Student: The binder covers a mostly looped surface of the DUF551 domain-containing protein from Hallerella succinigenes, where acidic residues surround a hydrophobic patch.

The target is: MKHETRNIADLSRIPTCSEFARLKQELESLRAKLPKWHRCDEPDDDGFVDLPPESGCYFAQYETTWADGVTKSYCDSLEFDEDACDWPQLTNHCRVIQWCENPTPPEE

The starting nanobody is: QVQLQESGGGLVQPGGSLRLSCAASGTSYIPNYMGWYRQAPGKERELVASIVQRDRTKYAESVEGRFTISRDNVKNTLYLQMNSLKPEDTAMYYCRDGFRDSWGQGTQVTVSS

Backbone model:
Amino acid sequence: MKHETRNIADLSRIPTCSEFARLKQELESLRAKLPKWHRCDEPDDDGFVDLPPESGCYFAQYETTWADGVTKSYCDSLEFDEDACDWPQLTNHCRVIQWCENPTPPEE
Amino acid sequence: QVQLQESGGGLVQPGGSLRLSCAASGTSYIPNYMGWYRQAPGKERELVASIVQRDRTKYAESVEGRFTISRDNVKNTLYLQMNSLKPEDTAMYYCRDGFRDSWGQGTQVTVSS
């Protein structure tokens, strides 16, 4: 396929409608590749939260309340145990806010 | 996949008590994310009680103080103790594994004088 090379110094031109449409489509494609975060800090009406579907490692945001009463937020890869429906690496002073599946490495 | 079987329903007079059981099978693990629901004729299914990790419980306002949800990890069984039963408690009662989104077949509870 032939490529038209544009002079980068010609950046003063307003993009065409087709160029805007292409950029929008690329943005939507990139957004679809981002990990989808699942909030699990607010129970639903039945008392349930959105937990990982099975045991494994997930990227998670969690909070820890330290001895001085200060709460700090962290992000880490945490193990989820589907039998306990809980995160065994965390103590009672920790609370998971949200989690996502680890992204699949891209092919080269 | 968990399979759930309810039992313990029946006919009881107002003010009486029943204990419902929900046996889980098809897994070697204890379900830790469970609920009891009920559906009266012509009404939508509603939560009665739920139990989640660390035995945290929630109850519908209409049953609070009268019903108790619990589980036996050795028998892999969920219970609903229903005391001070009223005619408005008449319904088909279902147990649900909220984590796996599995439902039992239901057991009928009828409170009638």

Tutor: The structures and binding effects here all come from computation, not measurement. Numbering runs sequentially along each chain, without an antibody scheme. Substituted residues are always the binder's, and their contact partners the target's.

Student: What do Y29→K, R96→D and G98→D do? Y29 rests against target D83, R96 forms a salt bridge with D46, and G98 grazes F48.

Tutor: They are expected to reduce affinity, and no reliable binding arrangement emerges. The acidic loop probably repels the new aspartates.

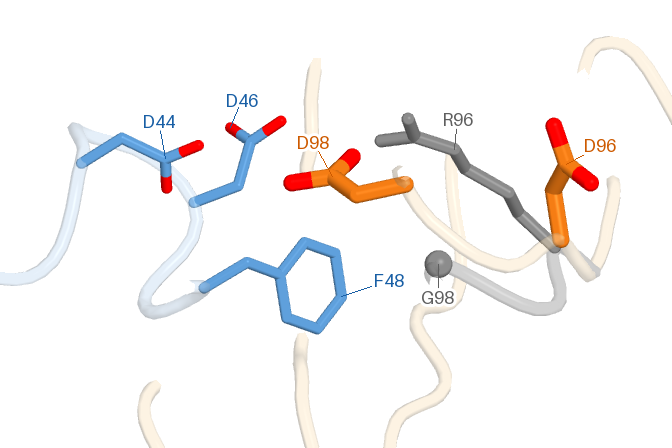
R96→D and G98→D, overlaid on the earlier pose near target D44, D46 and F48, with old side chains gray, new ones orange and target residues blue. Here and below, any dashes link polar atoms that lie close in one sampled model; some don't hold up in repeat predictions, and the text doesn't count them.

Student: And Y29→N, N32→I and R54→Y? Y29 touches target D83, N32 touches A84, and R54 pairs with D86 and hydrogen-bonds to N92.

Tutor: A predicted loss, with the binder's placement uncertain. Removing the arginine's charge may contribute.

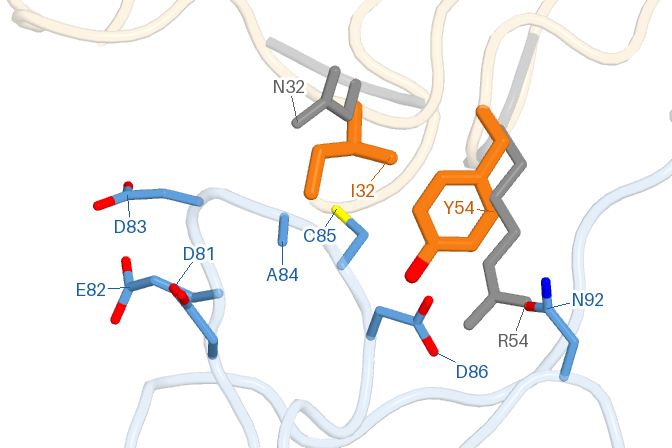
R54→Y and N32→I, overlaid near target A84, D86 and N92.

Student: What about Y33→Q, G98→R and F99→Q? Y33 contacts target F48, L51, C85 and the V49 backbone. G98 grazes F48, while F99 covers L51, P53, F80, E82 and C85.

Tutor: This mutant is computed to be favorable and becomes the current lead. Q33 keeps the V49 backbone hydrogen bond, Q99 bonds to the L51 and P52 backbone, and R98 lies against F48, although binder R96 loses its salt bridge. Exposed loop backbone may suit amides better than bulky rings.

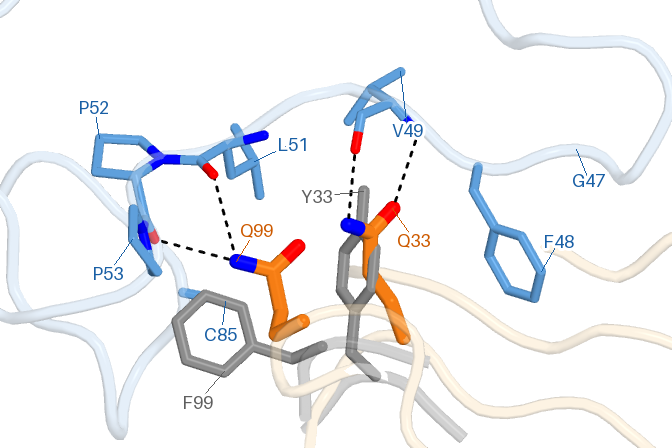
F99→Q and Y33→Q with target F48, V49, L51 and P52.

Student: Suppose Q33→Y comes with R54→Y? Q33 contacts target F48 and V49; R54 now only brushes D86 and N92.

Tutor: That is a large predicted loss, without a dependable pose. Tyrosine may no longer fit at 33, though either substitution could be responsible.

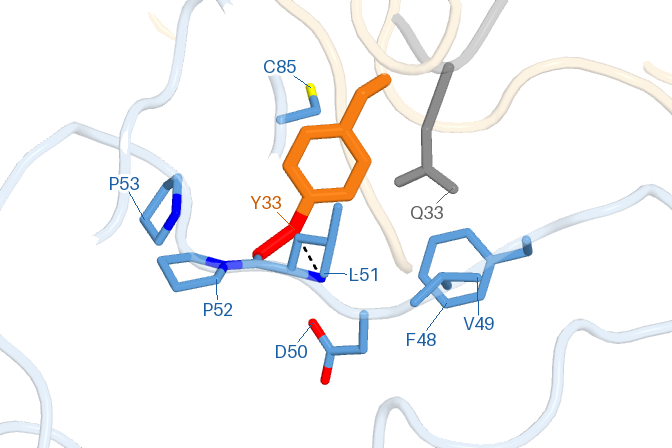
Q33→Y with target F48, V49 and L51.

Student: How about T27→H, N32→Q and Q33→S in CDR1? T27 skims target D83, N32 touches C85, and Q33 bonds to V49.

Tutor: They are expected to reduce affinity sharply, leaving the complex ill-defined. Serine may be too short to reach the target backbone.

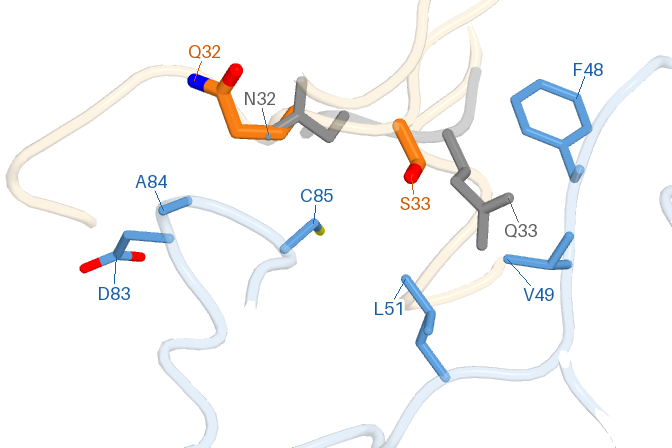
Q33→S and N32→Q with target F48, V49 and C85.

Student: And Y29→L with V52→S? The old residues lean on target D83 and F48, respectively.

Tutor: A predicted gain, and both are carried forward. L29 has no stable partner and S52 only grazes G47. Elsewhere, binder P31 settles against A84 and C85 and R96 regains D46, while N32 loses C85 and Q99 its L51 bond. Smaller side chains may let the binder reseat.

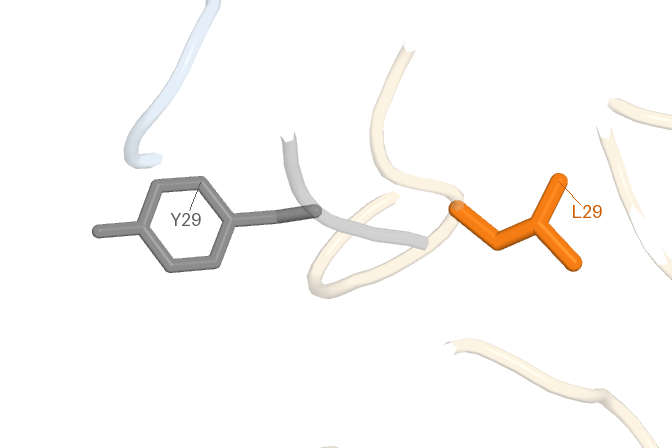
Y29→L, with the old binder overlaid on the new pose and no target residue close enough to draw.

Student: What of Q33→M, K58→R and R98→S? Q33 and K58 bond to target backbone at V49 and D45; R98 contacts F48 and now pairs with D50.

Tutor: The mutant is computed to be strongly unfavorable and cannot be placed reliably. Losing both the amide and the charge at 98 plausibly hurts.

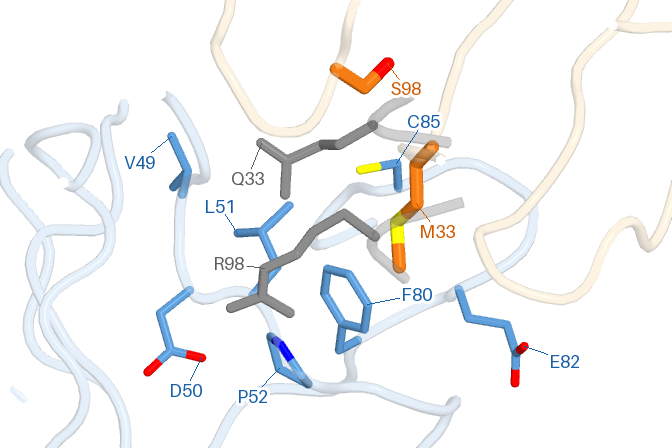
Q33→M and R98→S with target V49, D50 and L51.

Student: Take P31→F and Q99→I. P31 sits against target A84 and C85; Q99 touches L51 and C85 and bonds to the P52 backbone.

Tutor: A large predicted loss follows, with no trustworthy geometry. Isoleucine's side chain cannot hydrogen-bond, and phenylalanine may crowd the loop.

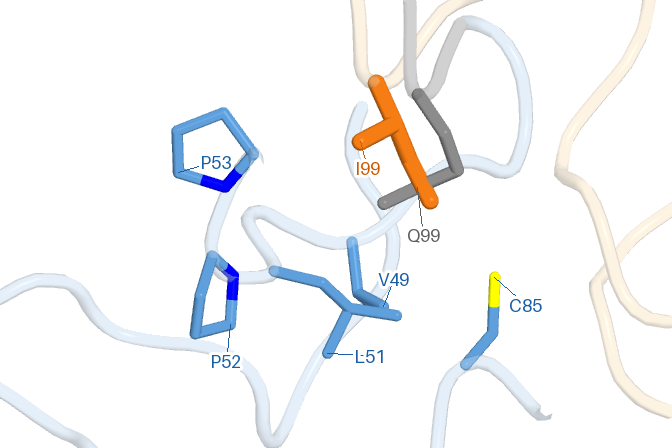
Q99→I with target L51, P52 and C85.

Student: What about S50→D, R54→W and R98→G? S50 bonds to target D46's backbone, R54 pairs with D86, and R98 with D50. S50 and R98 also touch F48.

Tutor: These are expected to reduce affinity greatly, and the pose is unresolved. Adding an acid while removing two arginines probably clashes with the target's negative charge.

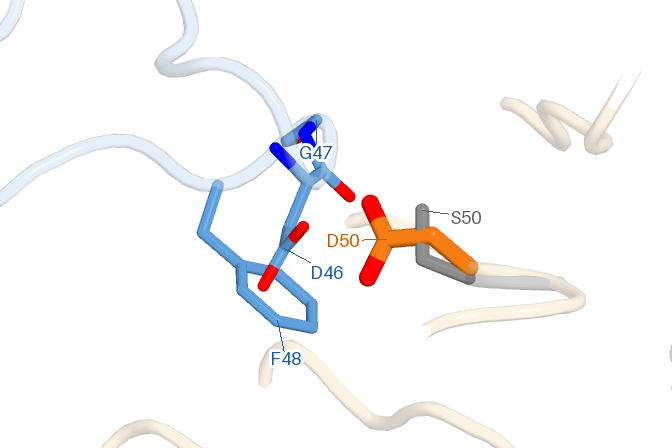
S50→D, overlaid near target D46, G47 and F48.

Student: And P31→Y with R54→K, where proline meets target A84 and C85 and arginine meets D86?

Tutor: Computed to be very unfavorable, with no convincing complex. Charge is preserved, so tyrosine's bulk or lysine's different geometry may be responsible.

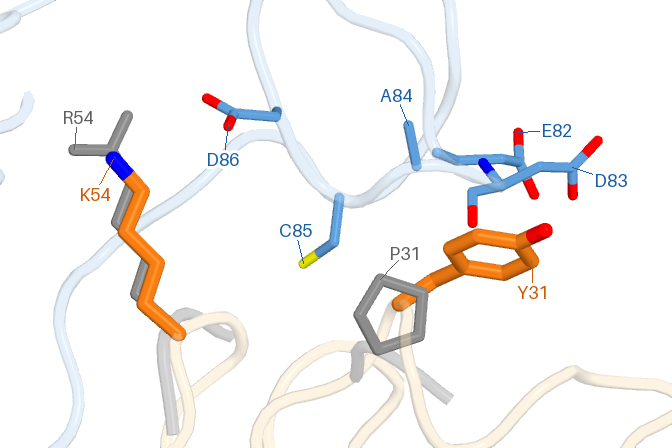
P31→Y and R54→K, overlaid near target A84, C85 and D86.

Student: How do N32→A, Q33→I and R96→Y fare? N32 brushes target E82 and C85, Q33 contacts F48 and V49, and R96 pairs with D46.

Tutor: They give a large predicted loss and an uncertain placement. Isoleucine presumably cannot replace glutamine's backbone bond.

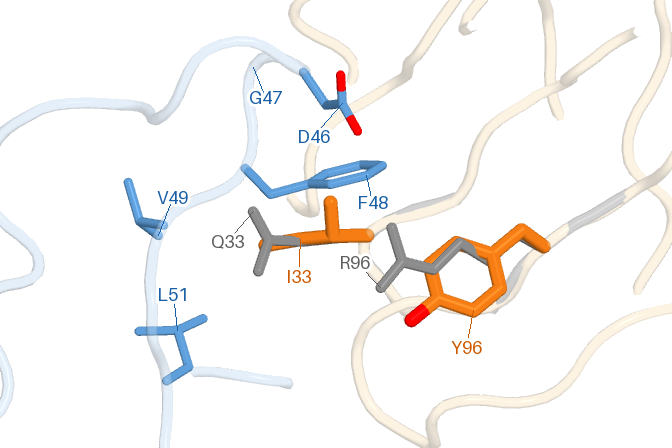
Q33→I and R96→Y, overlaid near target D46, F48 and V49.

Student: What about G35→N and R98→K? G35 skims target F48, while R98 lies on it and pairs with D50.

Tutor: The pair is expected to reduce affinity markedly, with no clear pose. Asparagine may crowd F48, or lysine may lack arginine's flat packing surface.

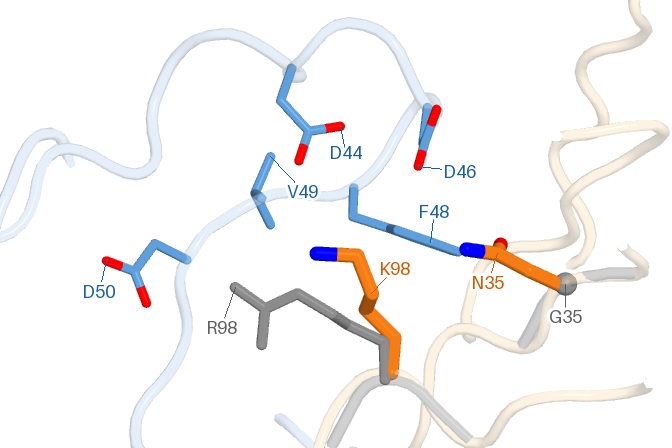
R98→K and G35→N, overlaid near target F48 and D50.

Student: And P31→I, S52→A and R96→L? P31 contacts target A84 and C85, S52 grazes G47, and R96 pairs with D46.

Tutor: This mutant is expected to enhance affinity and becomes the current lead. I31 keeps proline's partners, while A52 and L96 lightly touch F48. Binder Q33 gains L51, and Q53 trades packing on C85 for hydrogen bonds to its backbone and to D86. The salt bridges from 96 and 98 disappear, so better overall fit may outweigh them.

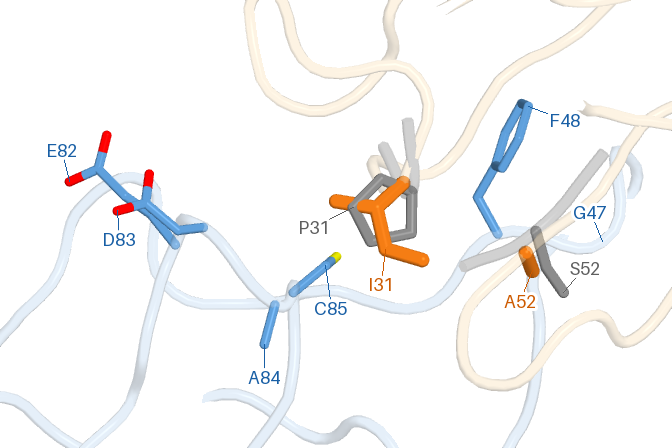
P31→I and S52→A with target G47, F48, A84 and C85.

Student: Consider N32→Y, R54→T and K58→A. N32 brushes target E82 and C85, R54 holds D86 and the C94 backbone, and K58 bonds to D45.

Tutor: A large predicted loss. The binder shifts, Y32 takes A84 and C85 from I31, T54 has no stable contact, and A58 merely skims D46 and G47. The new packing probably cannot replace the polar anchors.

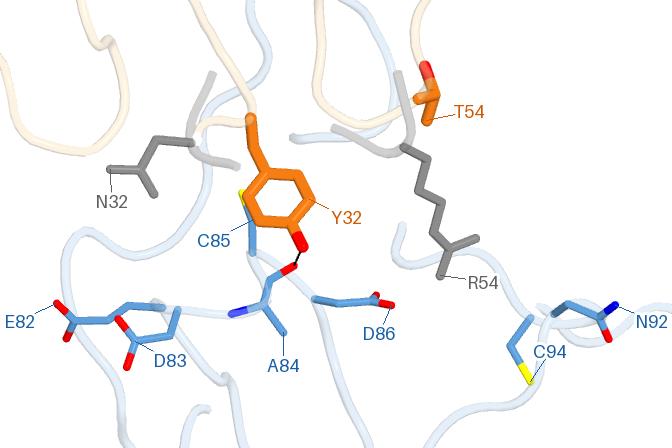
N32→Y and R54→T with target A84, C85, D86 and C94.

Student: What do K58→Q and R100→N do? K58 bonds to target D45's backbone; R100 pairs with E82 and bonds to P53's backbone.

Tutor: They are computed to be unfavorable. Q58 preserves the D45 bond, but N100 disengages and binder R54 loses C94. Removing R100, or positive charge generally, is a plausible cause.

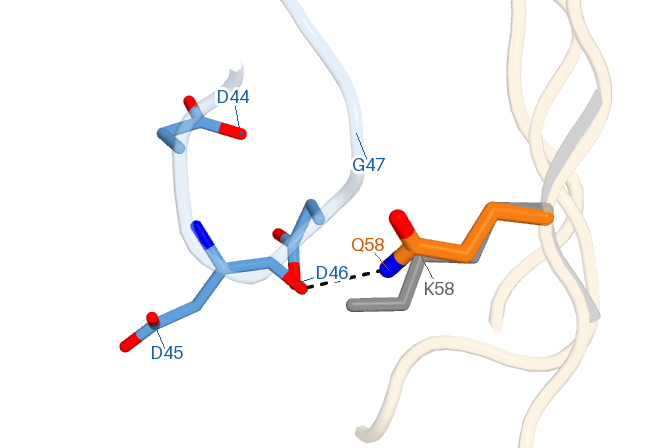
K58→Q with target D44, D45 and D46.

Student: And R54→V with R56→K? R54 holds target D86 and C94; R56 bonds to the G47 backbone.

Tutor: A predicted loss. Neither replacement keeps a steady contact, and binder I31 and Q33 lose packing, though N32 and A52 gain some. Arginine's reach seems useful here.

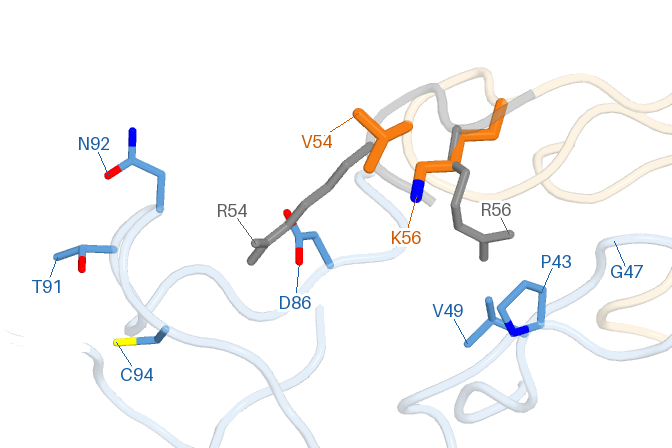
R54→V and R56→K with target G47, D86 and C94.

Student: How about N32→F, A52→G and R100→F? N32 grazes target E82 and C85, A52 grazes G47 and F48, and R100 holds E82 and P53.

Tutor: They are expected to reduce affinity substantially. F32 displaces binder I31 from A84 and C85, G52 and F100 lack stable partners, and binder Q53 loses D86. A ring at 32 may disturb its neighbors.

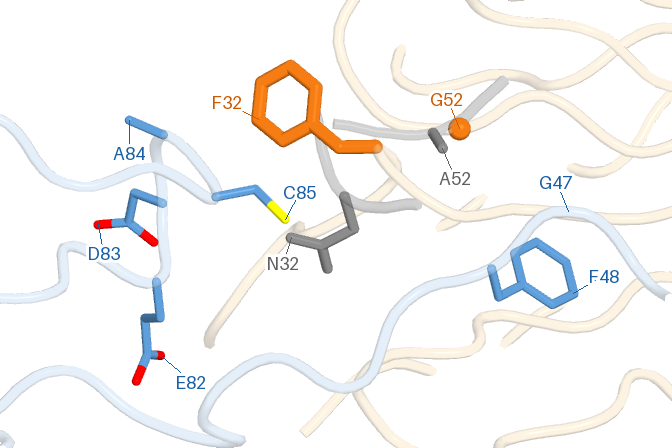
N32→F and A52→G with target F48, A84 and C85.

Student: What of Q33→Y, R98→L and Q99→F? Both glutamines touch target L51 and bond to backbone, at V49 and P52; R98 rests on F48.

Tutor: This is computed to be highly unfavorable, with no credible pose. Hydrophobic bulk apparently cannot stand in for these polar side chains.

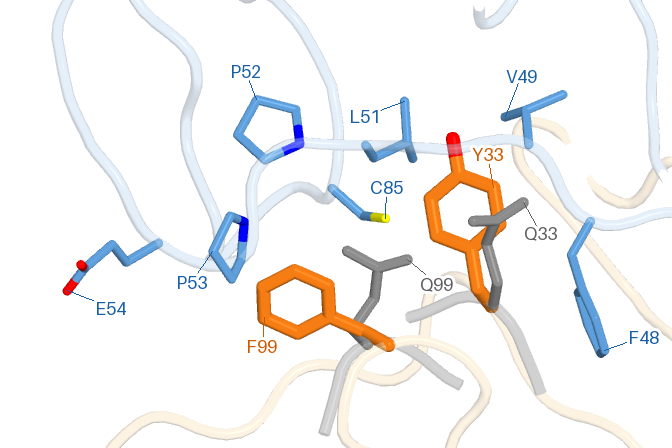
Q33→Y and Q99→F, overlaid near target V49, L51 and P52.

Student: And L29→F, R54→K and R100→N? L29 now touches target D83, R54 holds D86 and C94, and R100 holds E82 and P53.

Tutor: The result is a predicted loss. F29 and N100 find no lasting partner, and K54 scarcely reaches D86, suggesting that charge alone does not secure that contact.

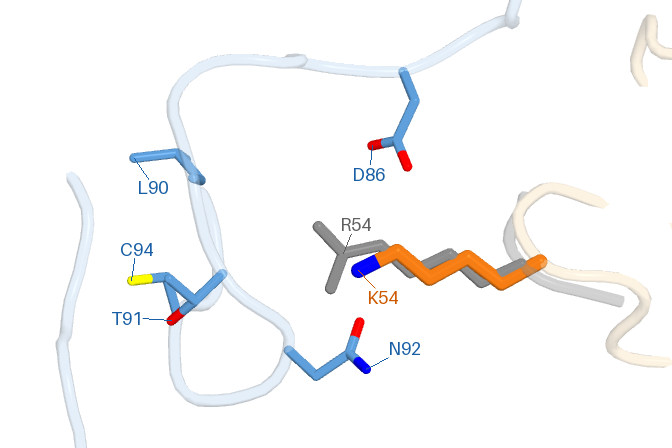
R54→K with target D86, N92 and C94.

Student: Which design is best overall?

Tutor: The current lead, carrying Y29→L, P31→I, Y33→Q, V52→A, R96→L, G98→R and F99→Q. It is a large predicted gain over the start, with moderate confidence in the modelled interface.

Its sequence is: QVQLQESGGGLVQPGGSLRLSCAASGTSLIINQMGWYRQAPGKERELVASIAQRDRTKYAESVEGRFTISRDNVKNTLYLQMNSLKPEDTAMYYCLDRQRDSWGQGTQVTVSS

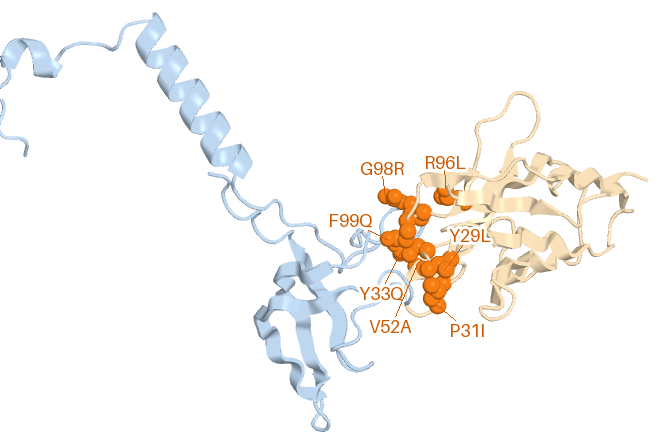
The final complex, with the target pale blue, the binder pale orange and side chains differing from the start as orange spheres.

Student: So what does this target want from a binder?

Tutor: The predictions favor hydrogen bonds to its loop backbone, combined with modest packing. Binder Q33 and Q99 bond to target V49 and P52 while touching L51, I31 covers A84 and C85, and R98 and a small residue at 52 sit by F48. Binder Y37, L47, S50 and K58 hold the target's D45–D46 stretch, and Q53 bonds to C85 and D86. Arginines at 54, 56 and 100 reach target D86, G47 and E82, whereas the salt bridge from 96 appears dispensable.

The predictions disfavor acids at binder 50, 96 and 98, aromatic rings at 31 to 33 or 99, and replacing R54 or R100. Every mutant combines substitutions, so these preferences for individual positions remain inferences.